# Fitting a nanobody to a DUF3343 domain

The surface this nanobody covers is formed mainly by a helix, a short loop and the strand that follows it. The target is a DUF3343 domain-containing protein from Dethiosulfovibrio.

Target sequence: MSEKAYALFQTQSDAQRLHRVLREREISHDVSPTPRDLSRSCGMALRFSITEVTAVSRIAESIKVPIEIAKSPDPPRLGKSSSINVPV

Starting nanobody: QVQLVESGGGLVQAGGSLRLSCAASGRTSSIFSMGWFRQAQGKEREFVATIYLSYDITYYTNSVKGRFTISRDDATNTVYLQMNSLKPEDTAIYYCAASENGRIRMNPPPGYYDYWGQGTQVTVSS

In silico complex, binder last:
Amino acid sequence: MSEKAYALFQTQSDAQRLHRVLREREISHDVSPTPRDLSRSCGMALRFSITEVTAVSRIAESIKVPIEIAKSPDPPRLGKSSSINVPV
Amino acid sequence: QVQLVESGGGLVQAGGSLRLSCAASGRTSSIFSMGWFRQAQGKEREFVATIYLSYDITYYTNSVKGRFTISRDDATNTVYLQMNSLKPEDTAIYYCAASENGRIRMNPPPGYYDYWGQGTQVTVSS
Repeated sequence: MSEKAYALFQTQSDAQRLHRVLREREISHDVSPTPRDLSRSCGMALRFSITEVTAVSRIAESIKVPIEIAKSPDPPRLGKSSSINVPV
Repeated sequence: QVQLVESGGGLVQAGGSLRLSCAASGRTSSIFSMGWFRQAQGKEREFVATIYLSYDITYYTNSVKGRFTISRDDATNTVYLQMNSLKPEDTAIYYCAASENGRIRMNPPPGYYDYWGQGTQVTVSS
């Protein structure tokens, strides 16, 4: 199962700008609500495979959209639990 | 529990080059990113470059893009800053920093970093 990452934003406008450019360049991603455990900034995030982290980072820099990228938390391990509500 | 040691600083003429090294020791498996900051006399410490080790993602402050390159050697837990086309305004104490924070940021502030080196002086003469 491929691990996911999220681009997090300070504003919805920034998220929409990056989303539009990623669509134009056919970079696979989804629009997603910001996961609770990752940030209390803008509620709009972009979700993509960790294999796209470098491409997303370079594009965001080129269009001067400030982002923070966080890896999706791992699912709870067998026999242990996390208080994190993680969509996987 | 991570120690960082910088080396490679010195005096160089404008237009010259230097390569800084930052060797990490101790519990280095927890390090997510390493970077360089600099502080000129009378100024605040400013971000220069960072590398996110698992992804080989790098960011640079605008004034050094195209002249400085951050790189790494995982075998020796060492990060480098290759500084080309040096200018007098690059004169500063250069600090290596490391973070266990798992977030990738374009221009991380100093508080993002958990460990710091002692600094190495770079002086660029005109």

Numbering is sequential along each chain, rather than by an antibody scheme. All structures and changes in binding here are computed, not measured.

At the start, the binder's CDR2 loop lies along the target helix from Val53 to Glu61, where binder framework residue Lys65 adds a salt bridge. CDR3 reaches the strand at target Glu68 and Ile69. Each candidate mutates the running best, initially the starting nanobody. Mutated residues are always the binder's, and the residues they touch are the target's.

## 1. Y55I

Tyr55 in CDR2 rests against target Val53. Which direction does predicted binding move with Y55I?

Result: Downward. No reliable pose emerges. Isoleucine is hydrophobic, but may lack the reach and flat face of tyrosine.

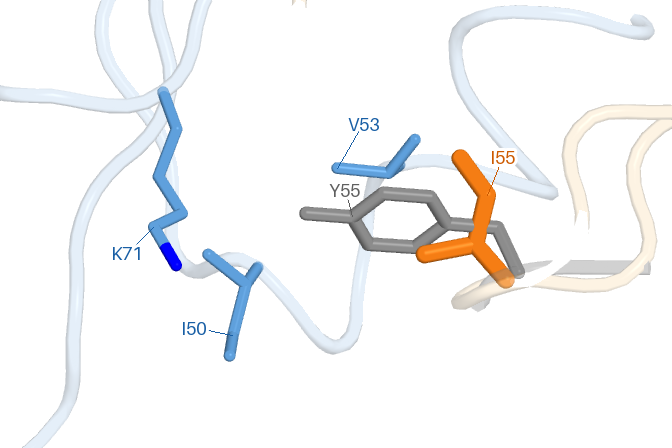
Y55I, overlaid on the earlier pose near target Ile50, Val53 and Lys71, with the old side chain gray, the new one orange and target residues blue. Only one of the repeated predictions is pictured each time, with dashes for its possible hydrogen bonds; the description keeps to bonds found in a majority of the models.

## 2. G102K

Gly102 in CDR3 only grazes target Ile69 and Ala70. With G102K, would the binder be expected to hold on more firmly?

Result: No, less firmly. Its placement becomes uncertain. The loop may need glycine's flexibility or small size.

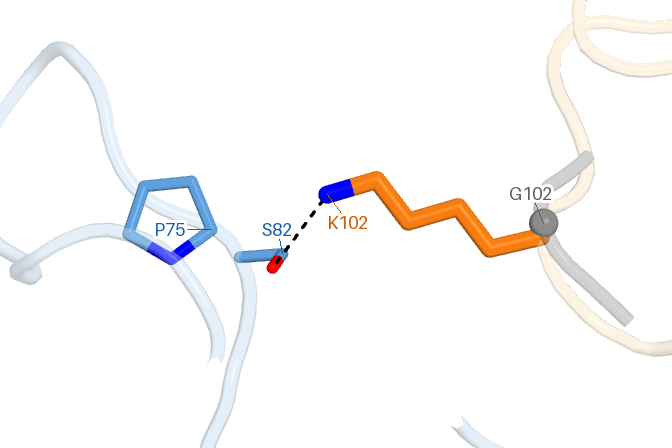
G102K with target Pro75 and Ser82.

## 3. I57L

Ile57 in CDR2 sits against target Val53, Thr54 and Ser57. Is the I57L variant predicted to bind more weakly than the running best, or more strongly?

Result: More strongly, and I57L is carried forward. Leu57 touches only target Ser57, so the contacts do not explain the gain. Branching farther from the backbone may suit the helix surface.

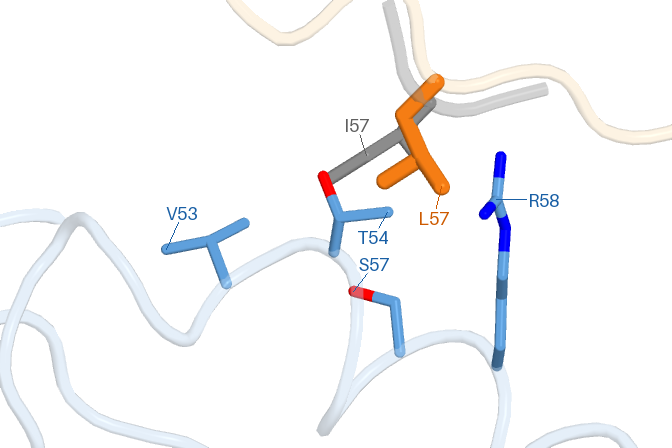
I57L with target Val53, Thr54, Ser57 and Arg58.

## 4. I104L

Ile104 in CDR3 lies against target Ile69, and their backbones share a hydrogen bond. Claim: I104L makes a better predicted binder. Agree or disagree?

Result: Disagree; it is predicted to bind worse. Both contacts persist, and binder Tyr59 even gains a hydrogen bond to target Ser57. One possible reason is that isoleucine, branched at its beta carbon, better favors the extended backbone that pairs with a strand.

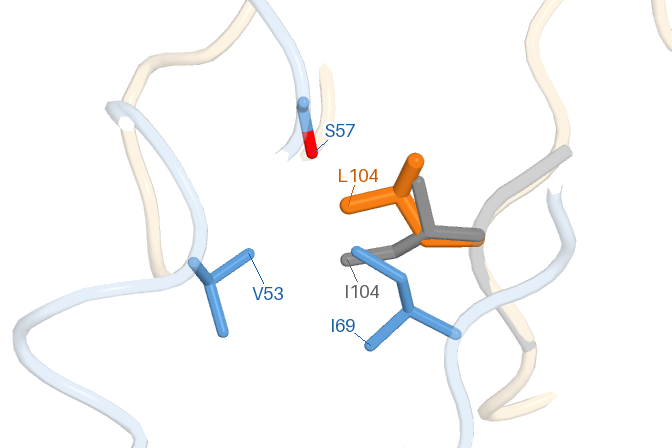
I104L with target Val53, Ser57 and Ile69.

## 5. M106Q

Met106 in CDR3 nestles against target Glu61 and Pro66. Which way does computed binding move with M106Q?

Result: Upward, and M106Q joins I57L in the running best. Gln106 keeps the Pro66 contact, leaves Glu61 and hydrogen-bonds to the backbone of target Val65. An amide probably suits the loop's exposed backbone better than methionine's nonpolar tip.

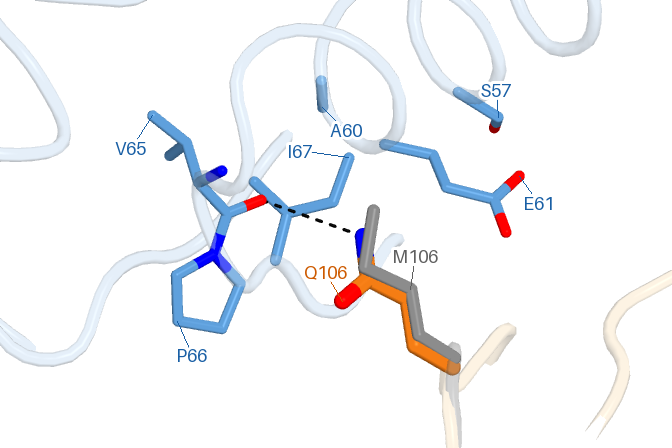
M106Q with target Ser57, Ala60, Glu61, Val65, Pro66 and Ile67.

## 6. L57P

Leu57 now leans on target Thr54 and Ser57. Would L57P give a firmer predicted hold?

Result: No, a far looser one. The complex cannot be modelled with confidence. Proline restricts the backbone and removes its amide hydrogen, which may distort CDR2.

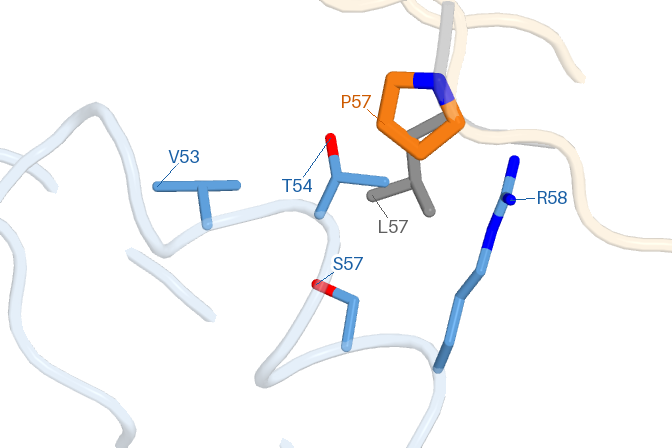
L57P, overlaid on the earlier pose, with target Val53, Thr54, Ser57 and Arg58.

## 7. L57Y + Q106F

Leu57 touches target Thr54 and Ser57, while Gln106 meets Pro66 and bonds to the Val65 backbone. Should L57Y + Q106F bind more weakly or more strongly in the model?

Result: Much more weakly, with no dependable pose. Tyrosine may crowd the helix, and phenylalanine cannot make glutamine's side-chain hydrogen bond, but the two effects cannot be separated.

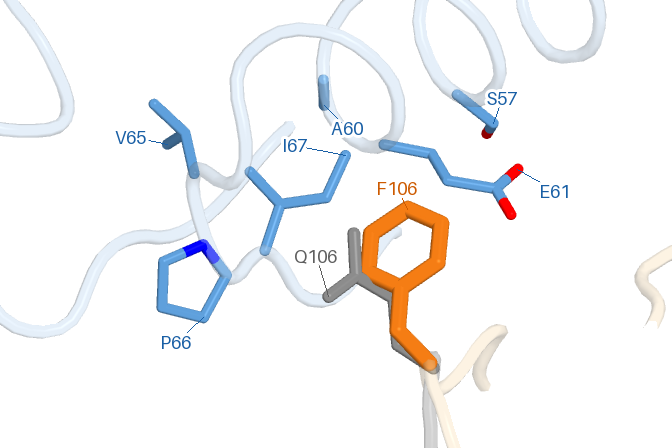
Q106F with target Ser57, Ala60, Glu61, Val65, Pro66 and Ile67.

## 8. R103Y

Arg103 in CDR3 lies over target Glu68 and Ala70, forming a salt bridge with Glu68. Claim: R103Y improves predicted binding. Agree or disagree?

Result: Disagree; the prediction is far worse. No convincing pose remains. A neutral ring probably cannot replace a long, positive side chain beside the glutamate.

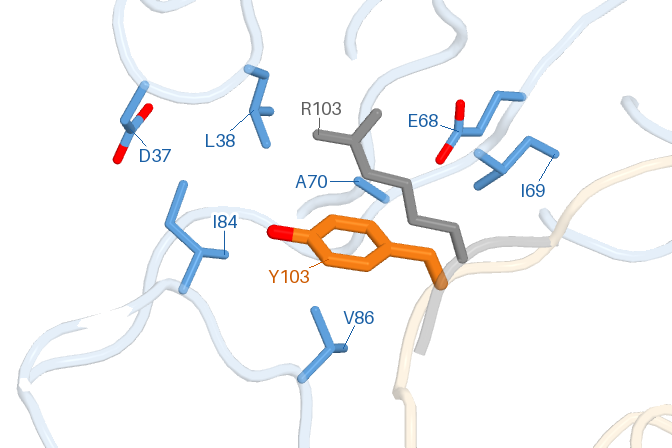
R103Y with target Asp37, Leu38, Glu68, Ile69, Ala70, Ile84 and Val86.

## 9. Y55H

In the running best, Tyr55 touches target Ile50 and Val53, and its backbone hydrogen-bonds to Thr54. Where does Y55H take predicted binding?

Result: Sharply downward. His55 keeps Ile50 and Val53 and adds target Lys71, but the Thr54 bond disappears. The smaller, more polar ring may cover this hydrophobic patch poorly.

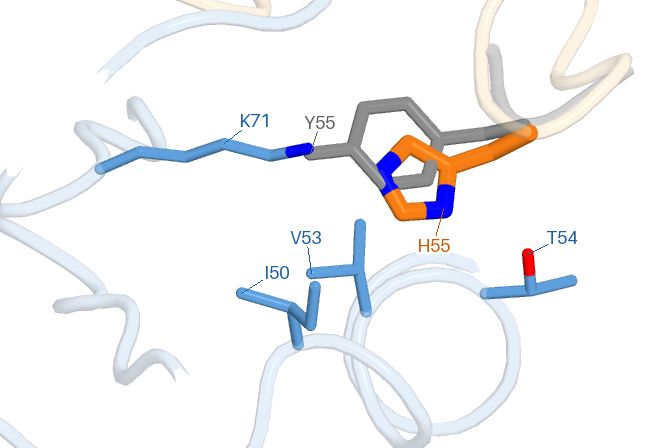
Y55H, with the old binder overlaid on the new pose, near target Ile50, Val53, Thr54 and Lys71.

## 10. L57F

Leu57 rests on the helix at target Thr54 and Ser57. With L57F, is a firmer grip expected?

Result: No, a much weaker one. The binder's position is unresolved. Phenylalanine is hydrophobic too, so its bulk or rigid shape is the likelier problem.

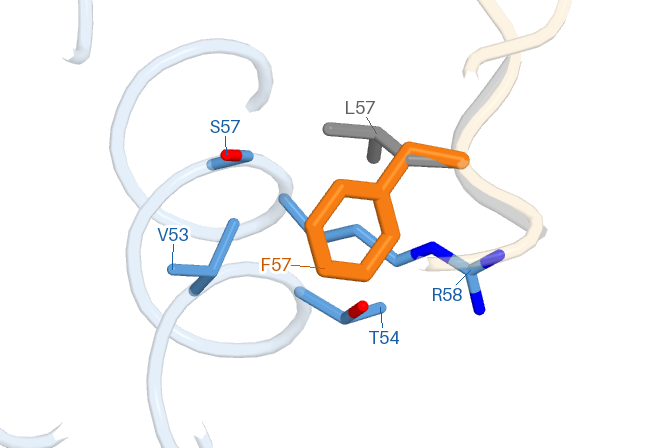
L57F, overlaid on the earlier pose, with target Val53, Thr54, Ser57 and Arg58.

## 11. Y55M

Tyr55 covers target Ile50 and Val53, with a backbone hydrogen bond to Thr54. Is Y55M predicted to bind more weakly than the running best, or more strongly?

Result: Far more weakly, and without a trustworthy pose. A flexible chain seems a poor substitute for tyrosine's broad, rigid ring.

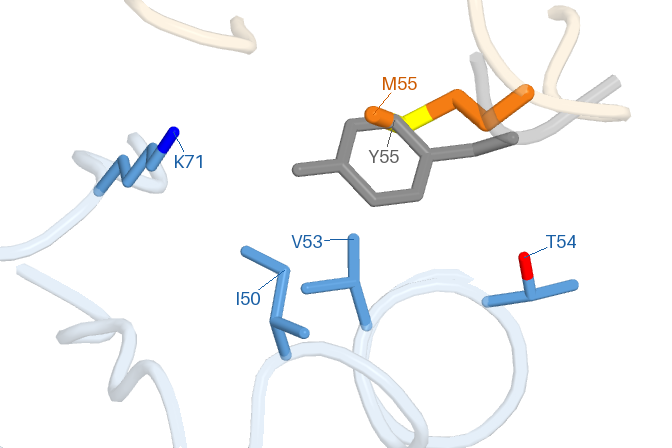
Y55M with target Ile50, Val53, Thr54 and Lys71.

## 12. Y59F + I104V

Tyr59 in CDR2 lies against target Glu61, while Ile104 touches Ile69 and pairs with its backbone. Claim: Y59F + I104V is a better predicted binder than the running best. Agree or disagree?

Result: Agree, and both mutations are kept alongside I57L + M106Q. Phe59 still meets Glu61. Val104 retains the backbone bond but no longer packs against Ile69, and binder Gln106 gains a hydrogen bond to the target Ile67 backbone. Valine, smaller yet still beta-branched, may let CDR3 settle more comfortably, though neither mutation can be credited alone.

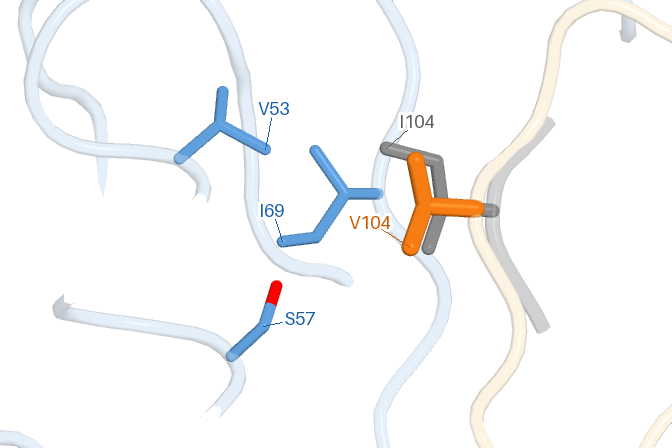
I104V with target Val53, Ser57 and Ile69.

## 13. R103K

Arg103 touches target Ala70 and Glu68, pairing with the latter's charge. Which direction does modelled binding move with R103K?

Result: Downward. Lys103 keeps these contacts, and binder Arg105 gains its own salt bridge to Glu68, so the loss has no obvious cause. Arginine's flat, forked tip may engage the glutamate better than lysine's single amine.

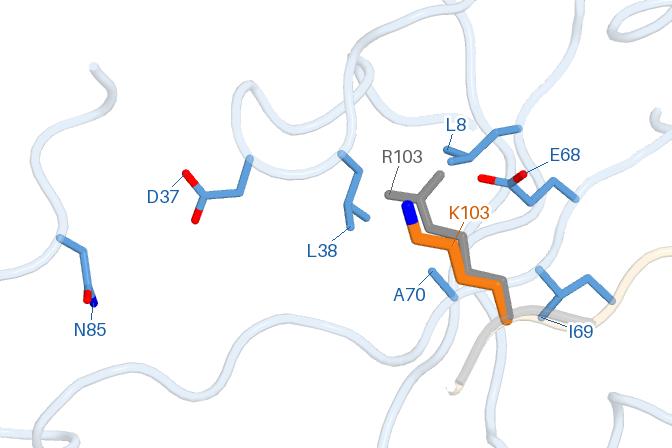
R103K with target Leu8, Asp37, Leu38, Glu68, Ile69, Ala70 and Asn85.

## 14. Y55L

Tyr55 now has target Val53 as its packing partner. Would the binder be predicted to hold more firmly with Y55L?

Result: No, far less firmly. The model offers no credible placement. As with isoleucine and methionine, hydrophobicity alone appears insufficient.

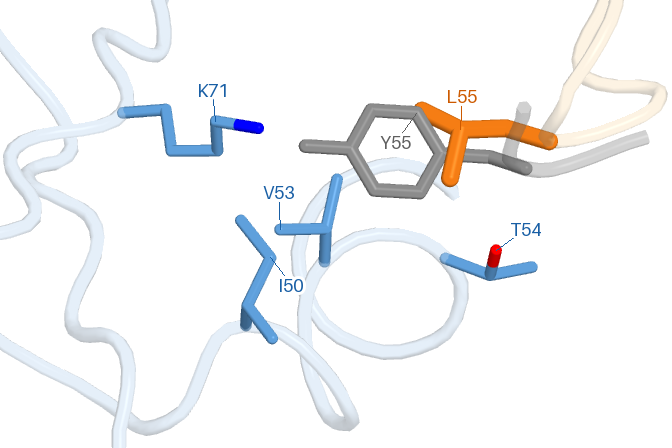
Y55L with target Ile50, Val53, Thr54 and Lys71.

## 15. L57H

Leu57 still contacts target Thr54 and Ser57. Is expected binding weaker or stronger with L57H?

Result: Much weaker, with the pose in doubt. Histidine could in principle hydrogen-bond to these hydroxyl-bearing residues, but like the other rings tried here it seems to fit badly.

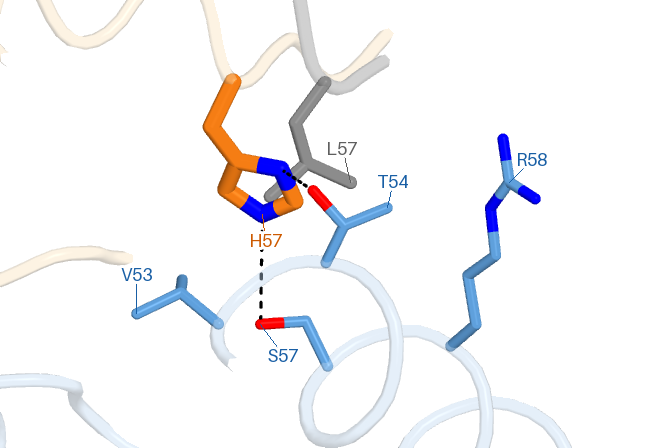
L57H with target Val53, Thr54, Ser57 and Arg58.

## 16. Y55F + R105T

Tyr55 sits on target Val53, and Arg105 in CDR3 lies along Glu68. Claim: Y55F + R105T raises predicted affinity. Agree or disagree?

Result: Disagree; predicted affinity falls steeply. The binder shifts, with Phe55 against target Ile50 and Val53, and Thr105 merely brushing Ile67 and Glu68. Losing tyrosine's hydroxyl, arginine's reach and charge, or both could be responsible.

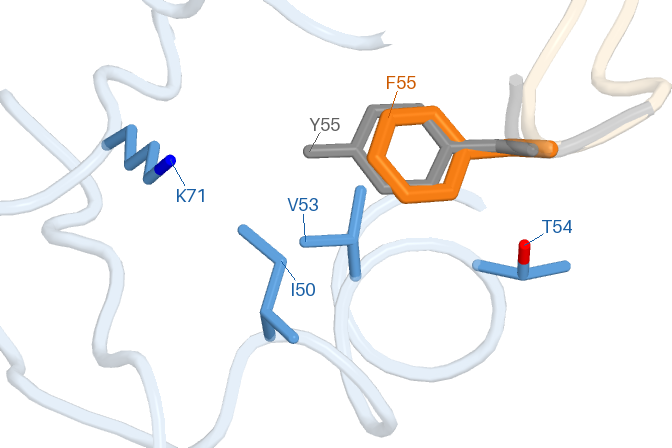
Y55F with target Ile50, Val53, Thr54 and Lys71.

## 17. V104F + R105H

Val104 pairs backbones with target Ile69, and Arg105 touches Glu68. Which way does predicted binding go with V104F + R105H?

Result: Far downward, with no well-defined pose. Phenylalanine may obstruct the backbone pairing, while histidine is shorter than arginine and mostly neutral. Either could cause the loss.

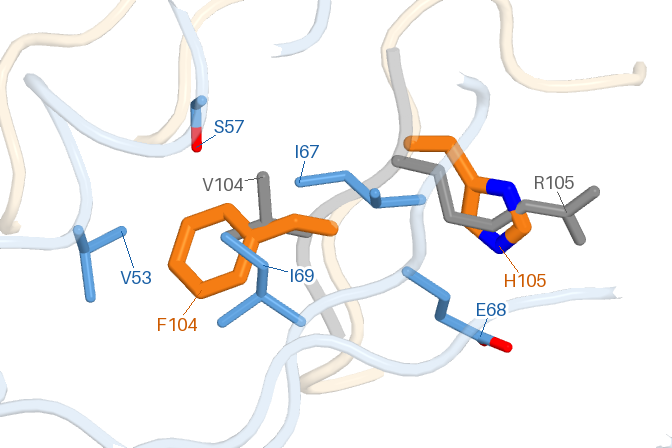
V104F + R105H, overlaid on the earlier pose, with target Val53, Ser57, Ile67, Glu68 and Ile69.

## 18. R103S

Arg103 spans target Glu68 and Ala70 and makes the salt bridge to Glu68. Would R103S tighten the predicted hold?

Result: No, it loosens it greatly. Ser103 touches and hydrogen-bonds to Glu68, but the salt bridge and Ala70 contact vanish. A short, neutral side chain apparently cannot make up for them.

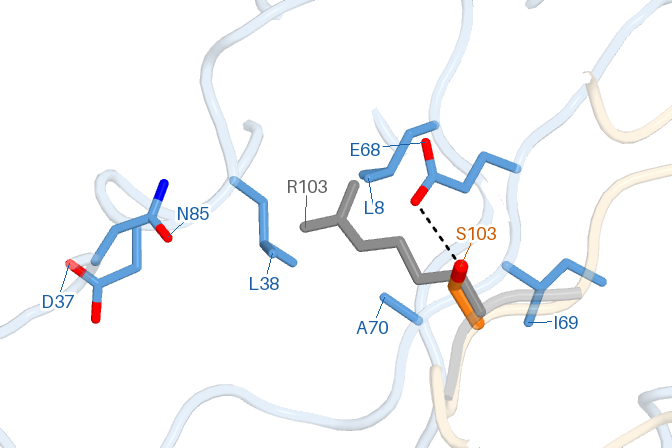
R103S with target Leu8, Asp37, Leu38, Glu68, Ile69, Ala70 and Asn85.

## What does this target want from a binder?

The best design overall is candidate 12, carrying I57L + Y59F + I104V + M106Q. It is predicted to bind far better than the starting nanobody, with moderate confidence in its modelled interface.

Final nanobody: QVQLVESGGGLVQAGGSLRLSCAASGRTSSIFSMGWFRQAQGKEREFVATIYLSYDLTFYTNSVKGRFTISRDDATNTVYLQMNSLKPEDTAIYYCAASENGRVRQNPPPGYYDYWGQGTQVTVSS

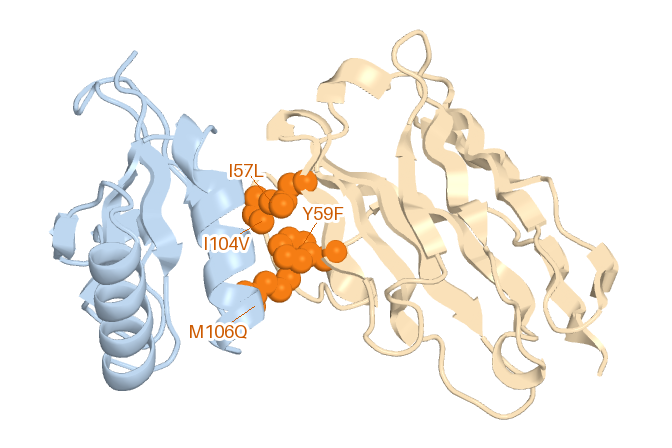
The final complex, with the target pale blue, the binder pale orange and the side chains that differ from the start as orange spheres.

Along the helix, the predictions favor binder Tyr55 over target Val53, and binder Leu57 against target Thr54 and Ser57. Target Glu61 meets an aromatic ring at binder position 59 and a salt bridge from binder Lys65, which is never varied.

Along the loop and strand, they favor binder Arg103 paired with target Glu68, a beta-branched residue at 104 sharing a backbone bond with target Ile69, and Gln106 bonding to the backbone of target Val65 and Ile67. Binder Arg105 also lies against Glu68. The evidence for Phe59, Val104 and Arg105 comes only from paired mutations.

In the binder, the predictions argue against aliphatic residues or histidine at 55, proline or aromatic rings at 57, lysine at 102, leucine at 104, and giving up arginine at 103, especially for a neutral residue.